# Side-chain replacements in a minibinder against a Hoeflea amino acid transporter

The starting design was a 63-residue minibinder that rested two helices and nearby loops against an amino acid transporter from Hoeflea, whose sequence here may represent a single domain. All structures and binding outcomes were computed, not measured.

Target: MPGQRLAETLHAIANAAPAASGNWWIIGSGALVLSGIDIGEPHDIDLFTDRASALVFLDYWKQPVPPPQPDPHFRSDPFARICIEGLLPIDLLADLHLHENGHWNPVRLESRIAVDWAGATVFVPSLEEQHTLFLRFGRKKDRERAALIGDRLSHRQA

Starting binder: MPKIRIKYKMSAAAHRALTREELIAVLLRFARRQGFDPEQGPPVTVEVRLDNGEIPEYILEKR

Predicted complex (target, then binder):
């Protein structure tokens, strides 16, 4: 059923979230869909949070804490891809840092917008912060998504 | 009767992975969800029940 896996995934996150000690966000393509930008169905859900909250999410879903996996462009500790039957894959991004201009810089979000989707309450950054974050990731697909946000923001002002 | 004791479950692996500061933050959140705020009320003792059978205790209290 279209959208059923997305709805089930957001419910799973919202159900686990009360145990988390810090703030959390859906980012990436899932956040675009939740913000009303039509990119079709997301293939996975990026869940951004602090380290302690991530460990609680993993424990709640009975998932192991994976060892660090080096990547030249992003660093997350832990980083986990959670695959539970019936859900979209969840990419858990704890304490996310990006390699920018020779430095590792943290991702920090100032906005946190509540979105109700199929009875689940989840949180996304503002479109402005999503735009900045996609440009910071900087892959071809990220730049394409930033362009979609830019178009949306231009229409709001027009 | 201000002696508040609550029970929190986690795996031994998660308990080892959290720093003490991180664990205290998790337990404070849990206590507040139970209706207790150790920073504004009496101390709260949290029994952390691990899957290996150990039950470390943490006292959450006003600084």
């Amino acid at each position: 059923m279209p959208g059923q896996r997305l709805a089930e995934t957001l419910h799973a996150i919202a159900n686990a979230a009360p145990a988390a000690s810090g703030n959390w966000w859906i980012i990436g393509s899932g956040a675009l869909v939740l913000s009303g930008i039509d990119i079709g169905e997301p293939h996975d859900i990026d869940l951004f949070t602090d380290r302690a909250s991530a460990l609680v999410f993993l424990d709640y879903w009975k998932q192991p804490v994976p060892p660090p996996q080096p990547d030249p462009h992003f660093r997350s500790d832990p980083f986990a891809r959670i695959c539970i039957e019936g859900l979209l894959p969840i990419d858990l991004l704890a304490d996310l840092h990006l390699h920018e201009n020779g430095h590792w810089n943290p991702v920090r979000l100032e906005s946190r917008i509540a979105v109700d989707w199929a009875g689940a309450t989840v949180f996304v950054p503002s479109l402005e912060e999503q735009h900045t974050l996609f440009l910071r990731f900087g892959r071809k697909k990220d730049r394409e998504r930033a362009a979609l946000i830019g178009d949306r923001l231009s229409h709001r002002q027009a | 009767m201000p002696k508040i004791r609550i029970k929190y479950k986690m795996s031994a692996a998660a308990h080892r992975a959290l720093t003490r500061e991180e664990l205290i933050a998790v337990l404070l959140r849990f206590a507040r969800r139970q209706g207790f705020d150790p920073e504004q009320g009496p101390p709260v003792t949290v029994e952390v029940r691990l899957d290996n059978g150990e039950i470390p205790e943490y006292i959450l209290e006003k600084r």

Binder Ser11, Ala14, Ala17, Leu18, Glu22 and Val26 lay along the target helix bearing Arg51, Ala52, Leu55, Val56 and Asp59. Binder Arg29 and Arg33 reached a second patch, from target Pro18 to Ser21.

## p.Tyr8Ile/p.Glu22Gln

When the binder underwent p.Tyr8Ile/p.Glu22Gln, its complex was predicted to form far less readily. Strand residue Tyr8 had grazed target Val56, while Glu22, in the second helix, had formed a salt bridge with target Arg51. The variant could not be placed reliably. Neutral glutamine cannot keep that charge pair, but the two replacements were not separated.

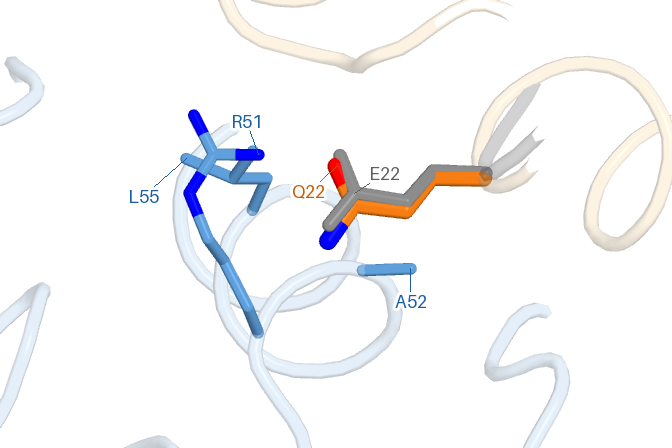
The p.Glu22Gln replacement near target Arg51, Ala52 and Leu55, overlaid on the earlier pose, with the old side chain gray, the new orange and target residues blue. Only one of the repeated predictions is pictured each time, with dashes for its possible hydrogen bonds; some don't hold up in repeat predictions, and the text doesn't count them.

## p.Ala17Gly

The calculation flagged p.Ala17Gly for a possible large affinity loss. Ala17, in the first helix, had touched target Leu55 and hydrogen-bonded through its backbone to target Arg51. No dependable binding mode remained, perhaps because glycine removes the methyl group and loosens helices.

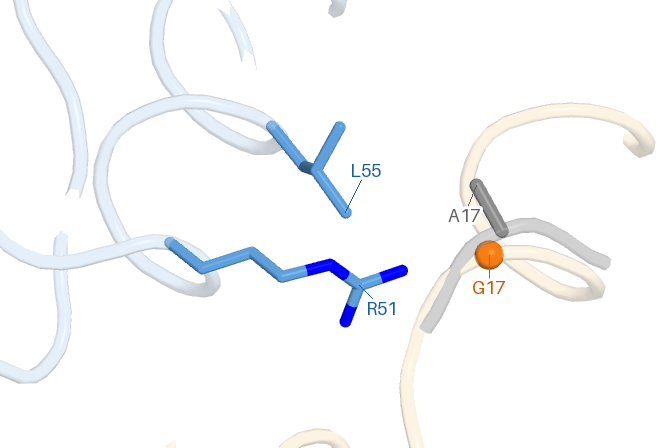
The p.Ala17Gly replacement beside target Arg51 and Leu55.

## p.Tyr8Glu

The p.Tyr8Glu replacement amounted to a major downgrade in predicted binding, and the binder's position became uncertain. Tyr8's faint contact with target Val56 did not explain this; the ring may have supported the binder's own fold.

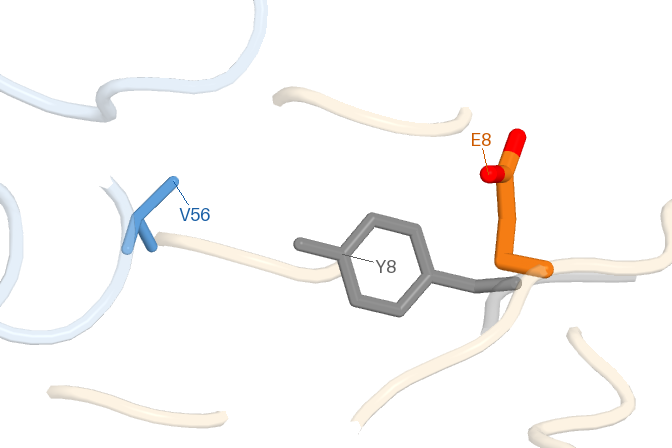
The p.Tyr8Glu replacement near target Val56.

## p.Ala17Arg/p.Glu22Gln

With p.Ala17Arg/p.Glu22Gln present, the binder's modelled hold loosened sharply, and no trustworthy arrangement emerged. Both original residues had engaged target Arg51. The pair put a long positive side chain near that arginine and removed its acidic partner, and either change could have been responsible.

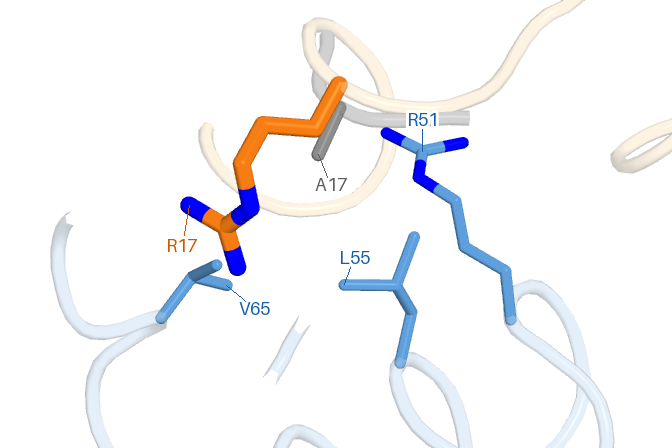
The p.Ala17Arg replacement, overlaid on the earlier pose, with target Arg51, Leu55 and Val65.

## p.Glu39Ala/p.Pro42Gly

The binder was modified through p.Glu39Ala/p.Pro42Gly, and its predicted affinity held about steady. Neither loop position touched the target consistently, before or after, although binder Ala17 lost its contact with target Leu55. The starting design remained the running best.

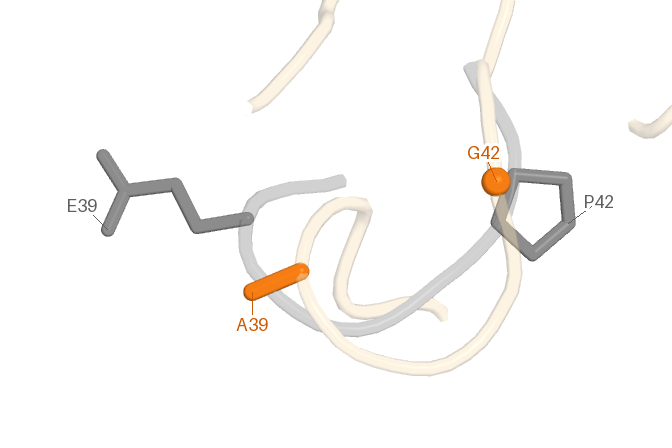
The p.Glu39Ala/p.Pro42Gly replacements, with no target residue close enough to draw.

## p.Glu22Asp

For p.Glu22Asp, the computed consequence was much worse binding. Glu22 had rested against target Arg51 and Ala52, whereas the variant found no well-defined position. Aspartate keeps the charge but is one methylene shorter, suggesting that the salt bridge needed glutamate's reach.

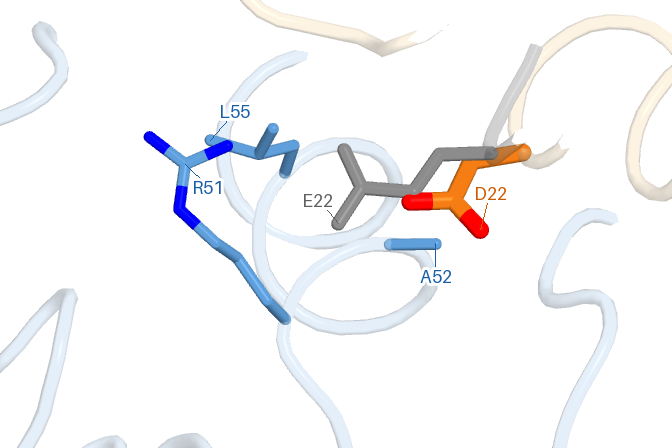
The p.Glu22Asp replacement with target Arg51, Ala52 and Leu55.

## p.Met10Trp/p.Ala17Ser

When the binder received p.Met10Trp/p.Ala17Ser, the complex was expected to form much less readily. Strand residue Met10 had only brushed target Asp59, and Ala17 had met target Leu55. The variant's placement was unreliable; tryptophan's bulk, serine's polarity or both may have interfered.

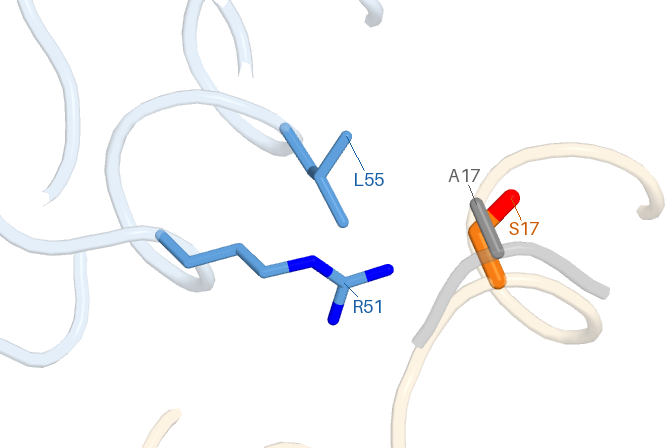
The p.Ala17Ser replacement beside target Arg51 and Leu55.

## p.Leu18Phe

The prediction marked p.Leu18Phe as a possible affinity gain. In the loop between the binder's helices, phenylalanine contacted target Ala52 and Leu55, just as leucine had. The partners were unchanged, but the broader ring plausibly covered this nonpolar surface more fully. This variant became the running best.

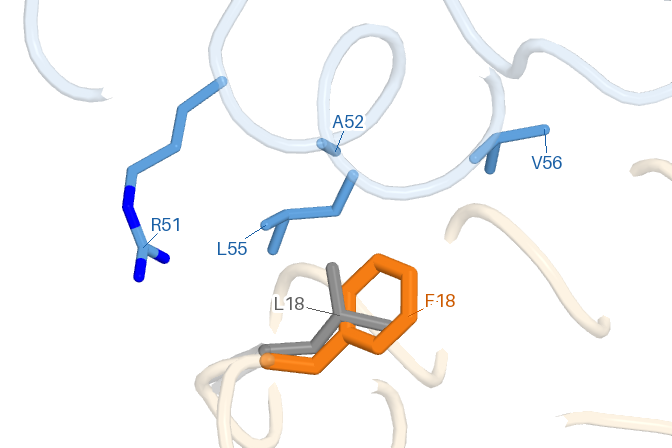
The p.Leu18Phe replacement with target Arg51, Ala52, Leu55 and Val56.

## p.Val26Ala

The p.Val26Ala replacement represented a steep downgrade in modelled binding. Val26, in the second helix, had nestled against target Val56, and with alanine the complex was poorly determined. Removing two methyl groups probably left a gap in the hydrophobic contact.

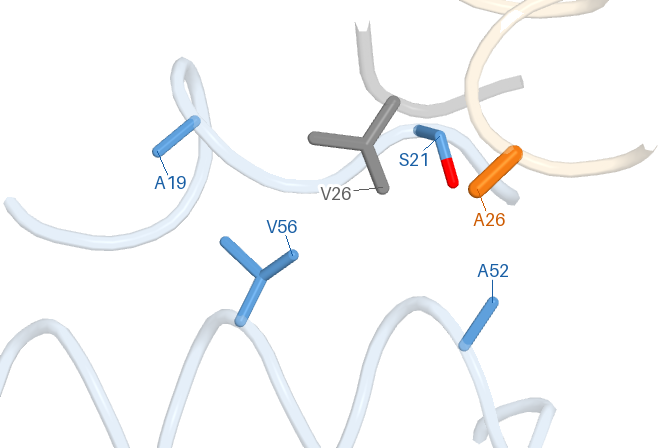
The p.Val26Ala replacement with target Ala19, Ser21, Ala52 and Val56.

## p.Arg29Phe

With p.Arg29Phe in place, the predicted hold tightened. Arg29, in the second helix, had touched target Ser21 and hydrogen-bonded to the backbone of target Pro18 and Ala20. Phenylalanine instead lay across Ala19, Ala20 and Ser21, while binder Arg33 gained a hydrogen bond to the Pro18 backbone. These small residues apparently offered a good seat for a flat ring. The replacement was carried forward alongside Phe18.

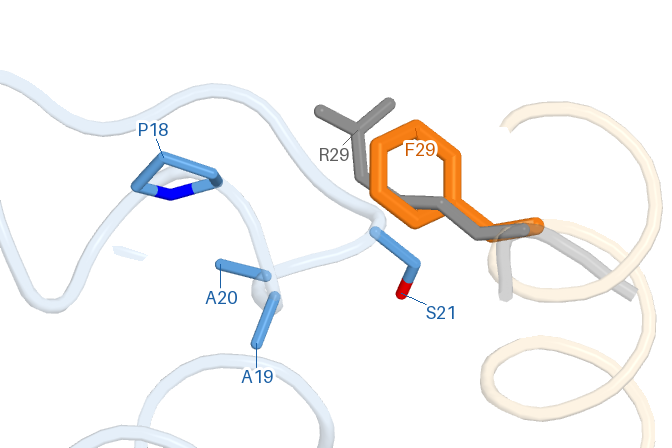
The p.Arg29Phe replacement with target Pro18, Ala19, Ala20 and Ser21.

## p.Ser11Glu

Through p.Ser11Glu, the binder's computed affinity fell steeply. Loop residue Ser11 had hydrogen-bonded to target Asp59 through both backbone and side chain. The variant lacked a credible docked position, probably because glutamate replaced a hydroxyl donor with a charge that repels aspartate.

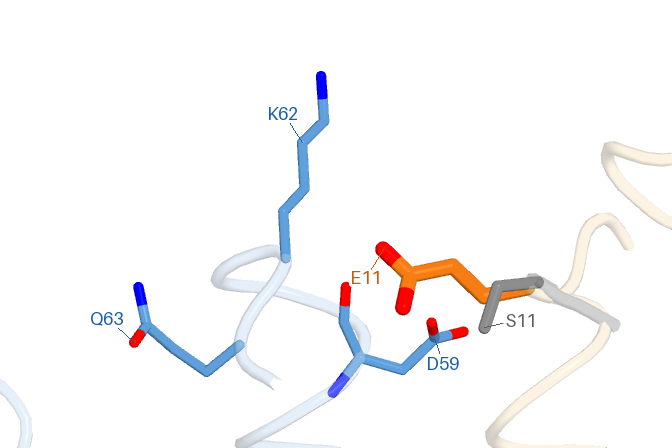
The p.Ser11Glu replacement, overlaid on the earlier pose, with target Asp59, Lys62 and Gln63.

## p.Phe18Leu/p.Phe29Val

The predicted result of p.Phe18Leu/p.Phe29Val was far weaker binding. Leu18 still touched target Ala52 and Leu55, but Val29 reached only target Ser21, losing Ala19 and Ala20. Both rings were removed together, so this step could not apportion the loss.

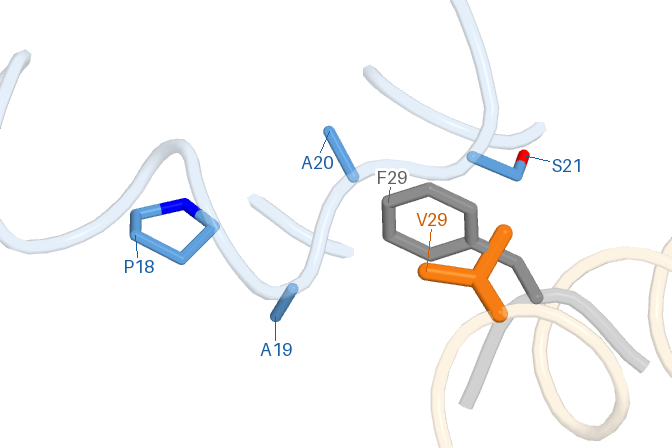
The p.Phe29Val replacement with target Pro18, Ala19, Ala20 and Ser21.

## p.Phe29Leu

When the binder underwent p.Phe29Leu, the modelled complex formed less readily. Leucine kept target Ser21 but gave up Ala19 and Ala20, suggesting that hydrophobicity alone could not substitute for the ring's breadth.

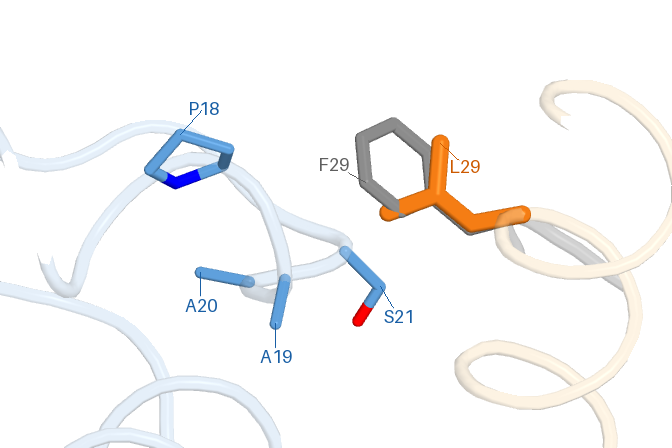
The p.Phe29Leu replacement with target Pro18, Ala19, Ala20 and Ser21.

## p.Glu22Asp/p.Phe29Met

The calculation flagged p.Glu22Asp/p.Phe29Met for a possible severe affinity loss. The pair shortened the partner of target Arg51 and removed the ring over target Ala19 to Ser21, leaving no reliable complex. Asp22 alone had already been very costly in the starting design, so methionine's effect remained unknown.

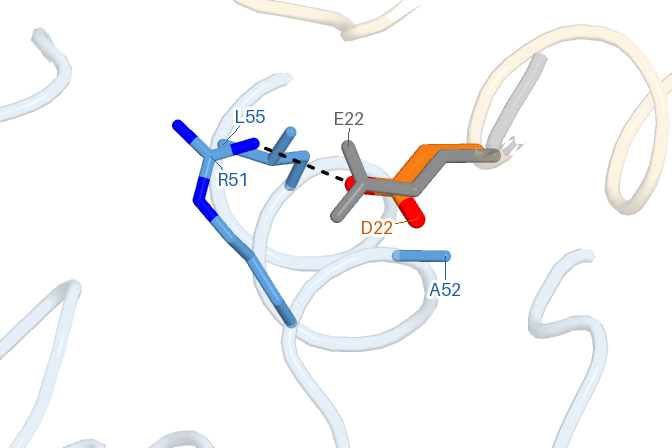
The p.Glu22Asp replacement with target Arg51, Ala52 and Leu55.

## p.Ala17Tyr

The p.Ala17Tyr replacement counted as a large downgrade in expected binding, with no convincing placement. Tyrosine probably crowded the space alanine had occupied by target Arg51 and Leu55. Together with the glycine result, this suggested a narrow size tolerance.

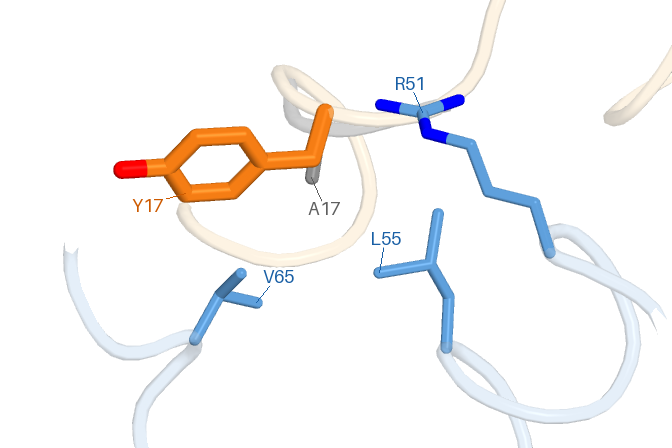
The p.Ala17Tyr replacement with target Arg51, Leu55 and Val65.

## p.Phe29Val

With p.Phe29Val present, the computed hold loosened. Like leucine, valine retained only target Ser21 of the ring's partners. The loss was smaller than when p.Phe18Leu accompanied it, supporting a separate contribution from Phe18.

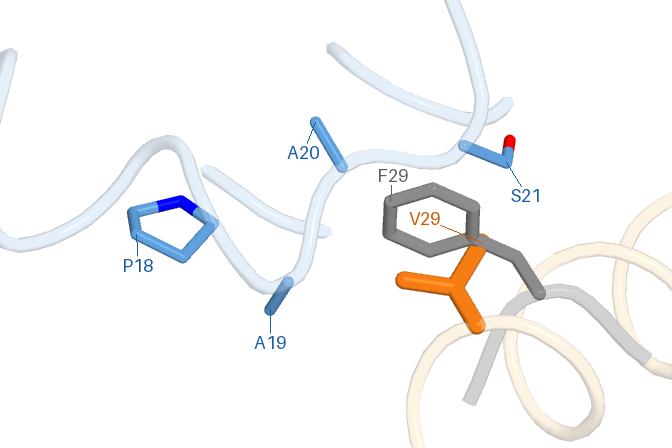
The p.Phe29Val replacement with target Pro18, Ala19, Ala20 and Ser21.

## p.Phe29Tyr/p.Arg33Tyr

The binder was altered through p.Phe29Tyr/p.Arg33Tyr, and its predicted affinity dropped greatly. It shifted away from the Pro18 to Ser21 patch, with Tyr29 meeting target Ala118 and Tyr33 meeting target Met1. Either the added hydroxyl at position 29 or the loss of Arg33's hydrogen bond to target Pro18 might have displaced it.

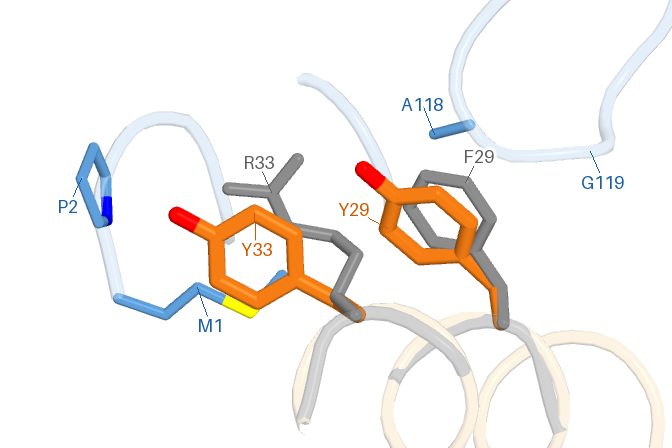
The p.Phe29Tyr/p.Arg33Tyr replacements, with the old binder overlaid on the new pose, near target Met1, Pro2, Ala118 and Gly119.

## p.Val26Tyr/p.Phe29Gln

For p.Val26Tyr/p.Phe29Gln, modelled binding worsened greatly, and the binder's location was left in doubt. Tyrosine may have overfilled valine's space against target Val56, while polar glutamine may have covered target Ala19 and Ala20 poorly. Neither was tested alone.

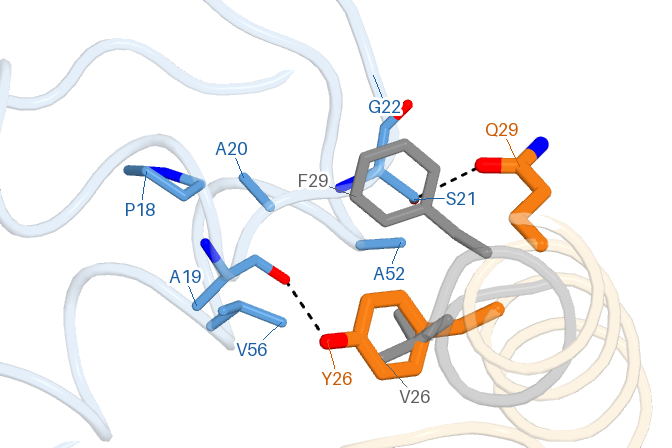
The p.Val26Tyr/p.Phe29Gln replacements with target Pro18 to Gly22, Ala52 and Val56.

## p.Lys3Glu/p.Ala14Val

When the binder received p.Lys3Glu/p.Ala14Val, the complex was predicted to form more readily. Loop position 3 made no lasting target contact with either side chain. In the first helix, Val14 kept alanine's contact with target Asp59 and added Leu55. This extra nonpolar contact was a plausible cause, although the charge reversal could also have contributed. Both replacements were retained.

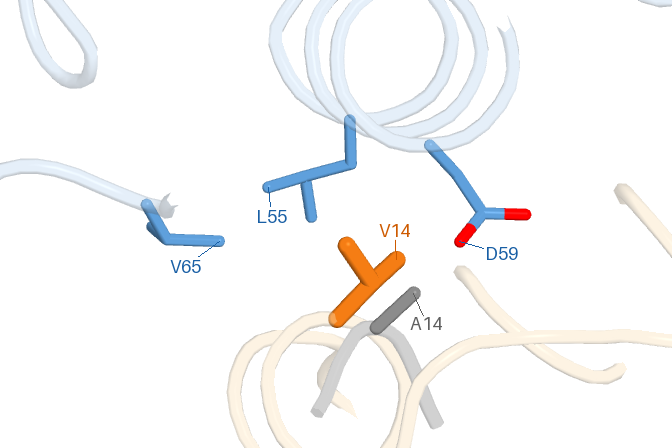
The p.Ala14Val replacement with target Leu55, Asp59 and Val65.

## The resulting design and the target's preferences

The best design overall carried p.Lys3Glu/p.Ala14Val/p.Leu18Phe/p.Arg29Phe. It was predicted to bind far better than the starting design, with a confidently modelled interface in which binder Ala17 also touched target Val65.

Final binder: MPEIRIKYKMSAAVHRAFTREELIAVLLFFARRQGFDPEQGPPVTVEVRLDNGEIPEYILEKR

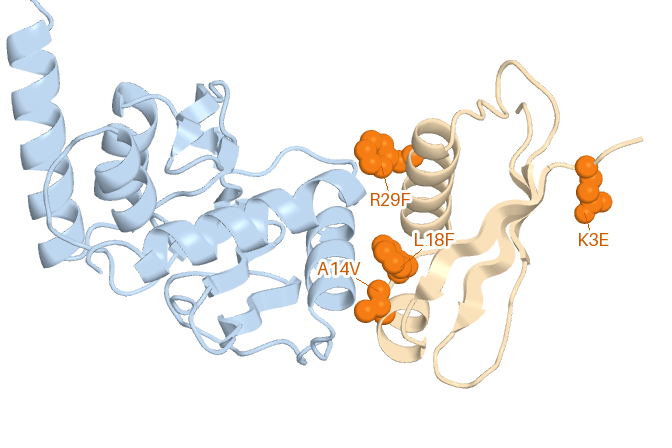
The final complex, with the target pale blue, the binder pale orange and side chains differing from the start as orange spheres.

Along the target helix, the predictions favored a nonpolar center flanked by polar anchors. Binder Phe18 covered target Ala52 and Leu55, Val26 met Val56, and Ala17 fitted beside Leu55, as did Val14, whose benefit was seen only together with Glu3. The anchors were the hydroxyl of binder Ser11 for target Asp59 and the full-length acidic side chain of binder Glu22 for target Arg51. At the Pro18 to Ser21 patch, the predictions favored phenylalanine at binder position 29, with Arg33 bonding to the target backbone.

They disfavored an acid at binder position 11, glycine or a bulky ring at 17, a shorter side chain at 22 or 26, and leucine or valine in place of Phe29. They also favored keeping Tyr8, despite its marginal contact with the target.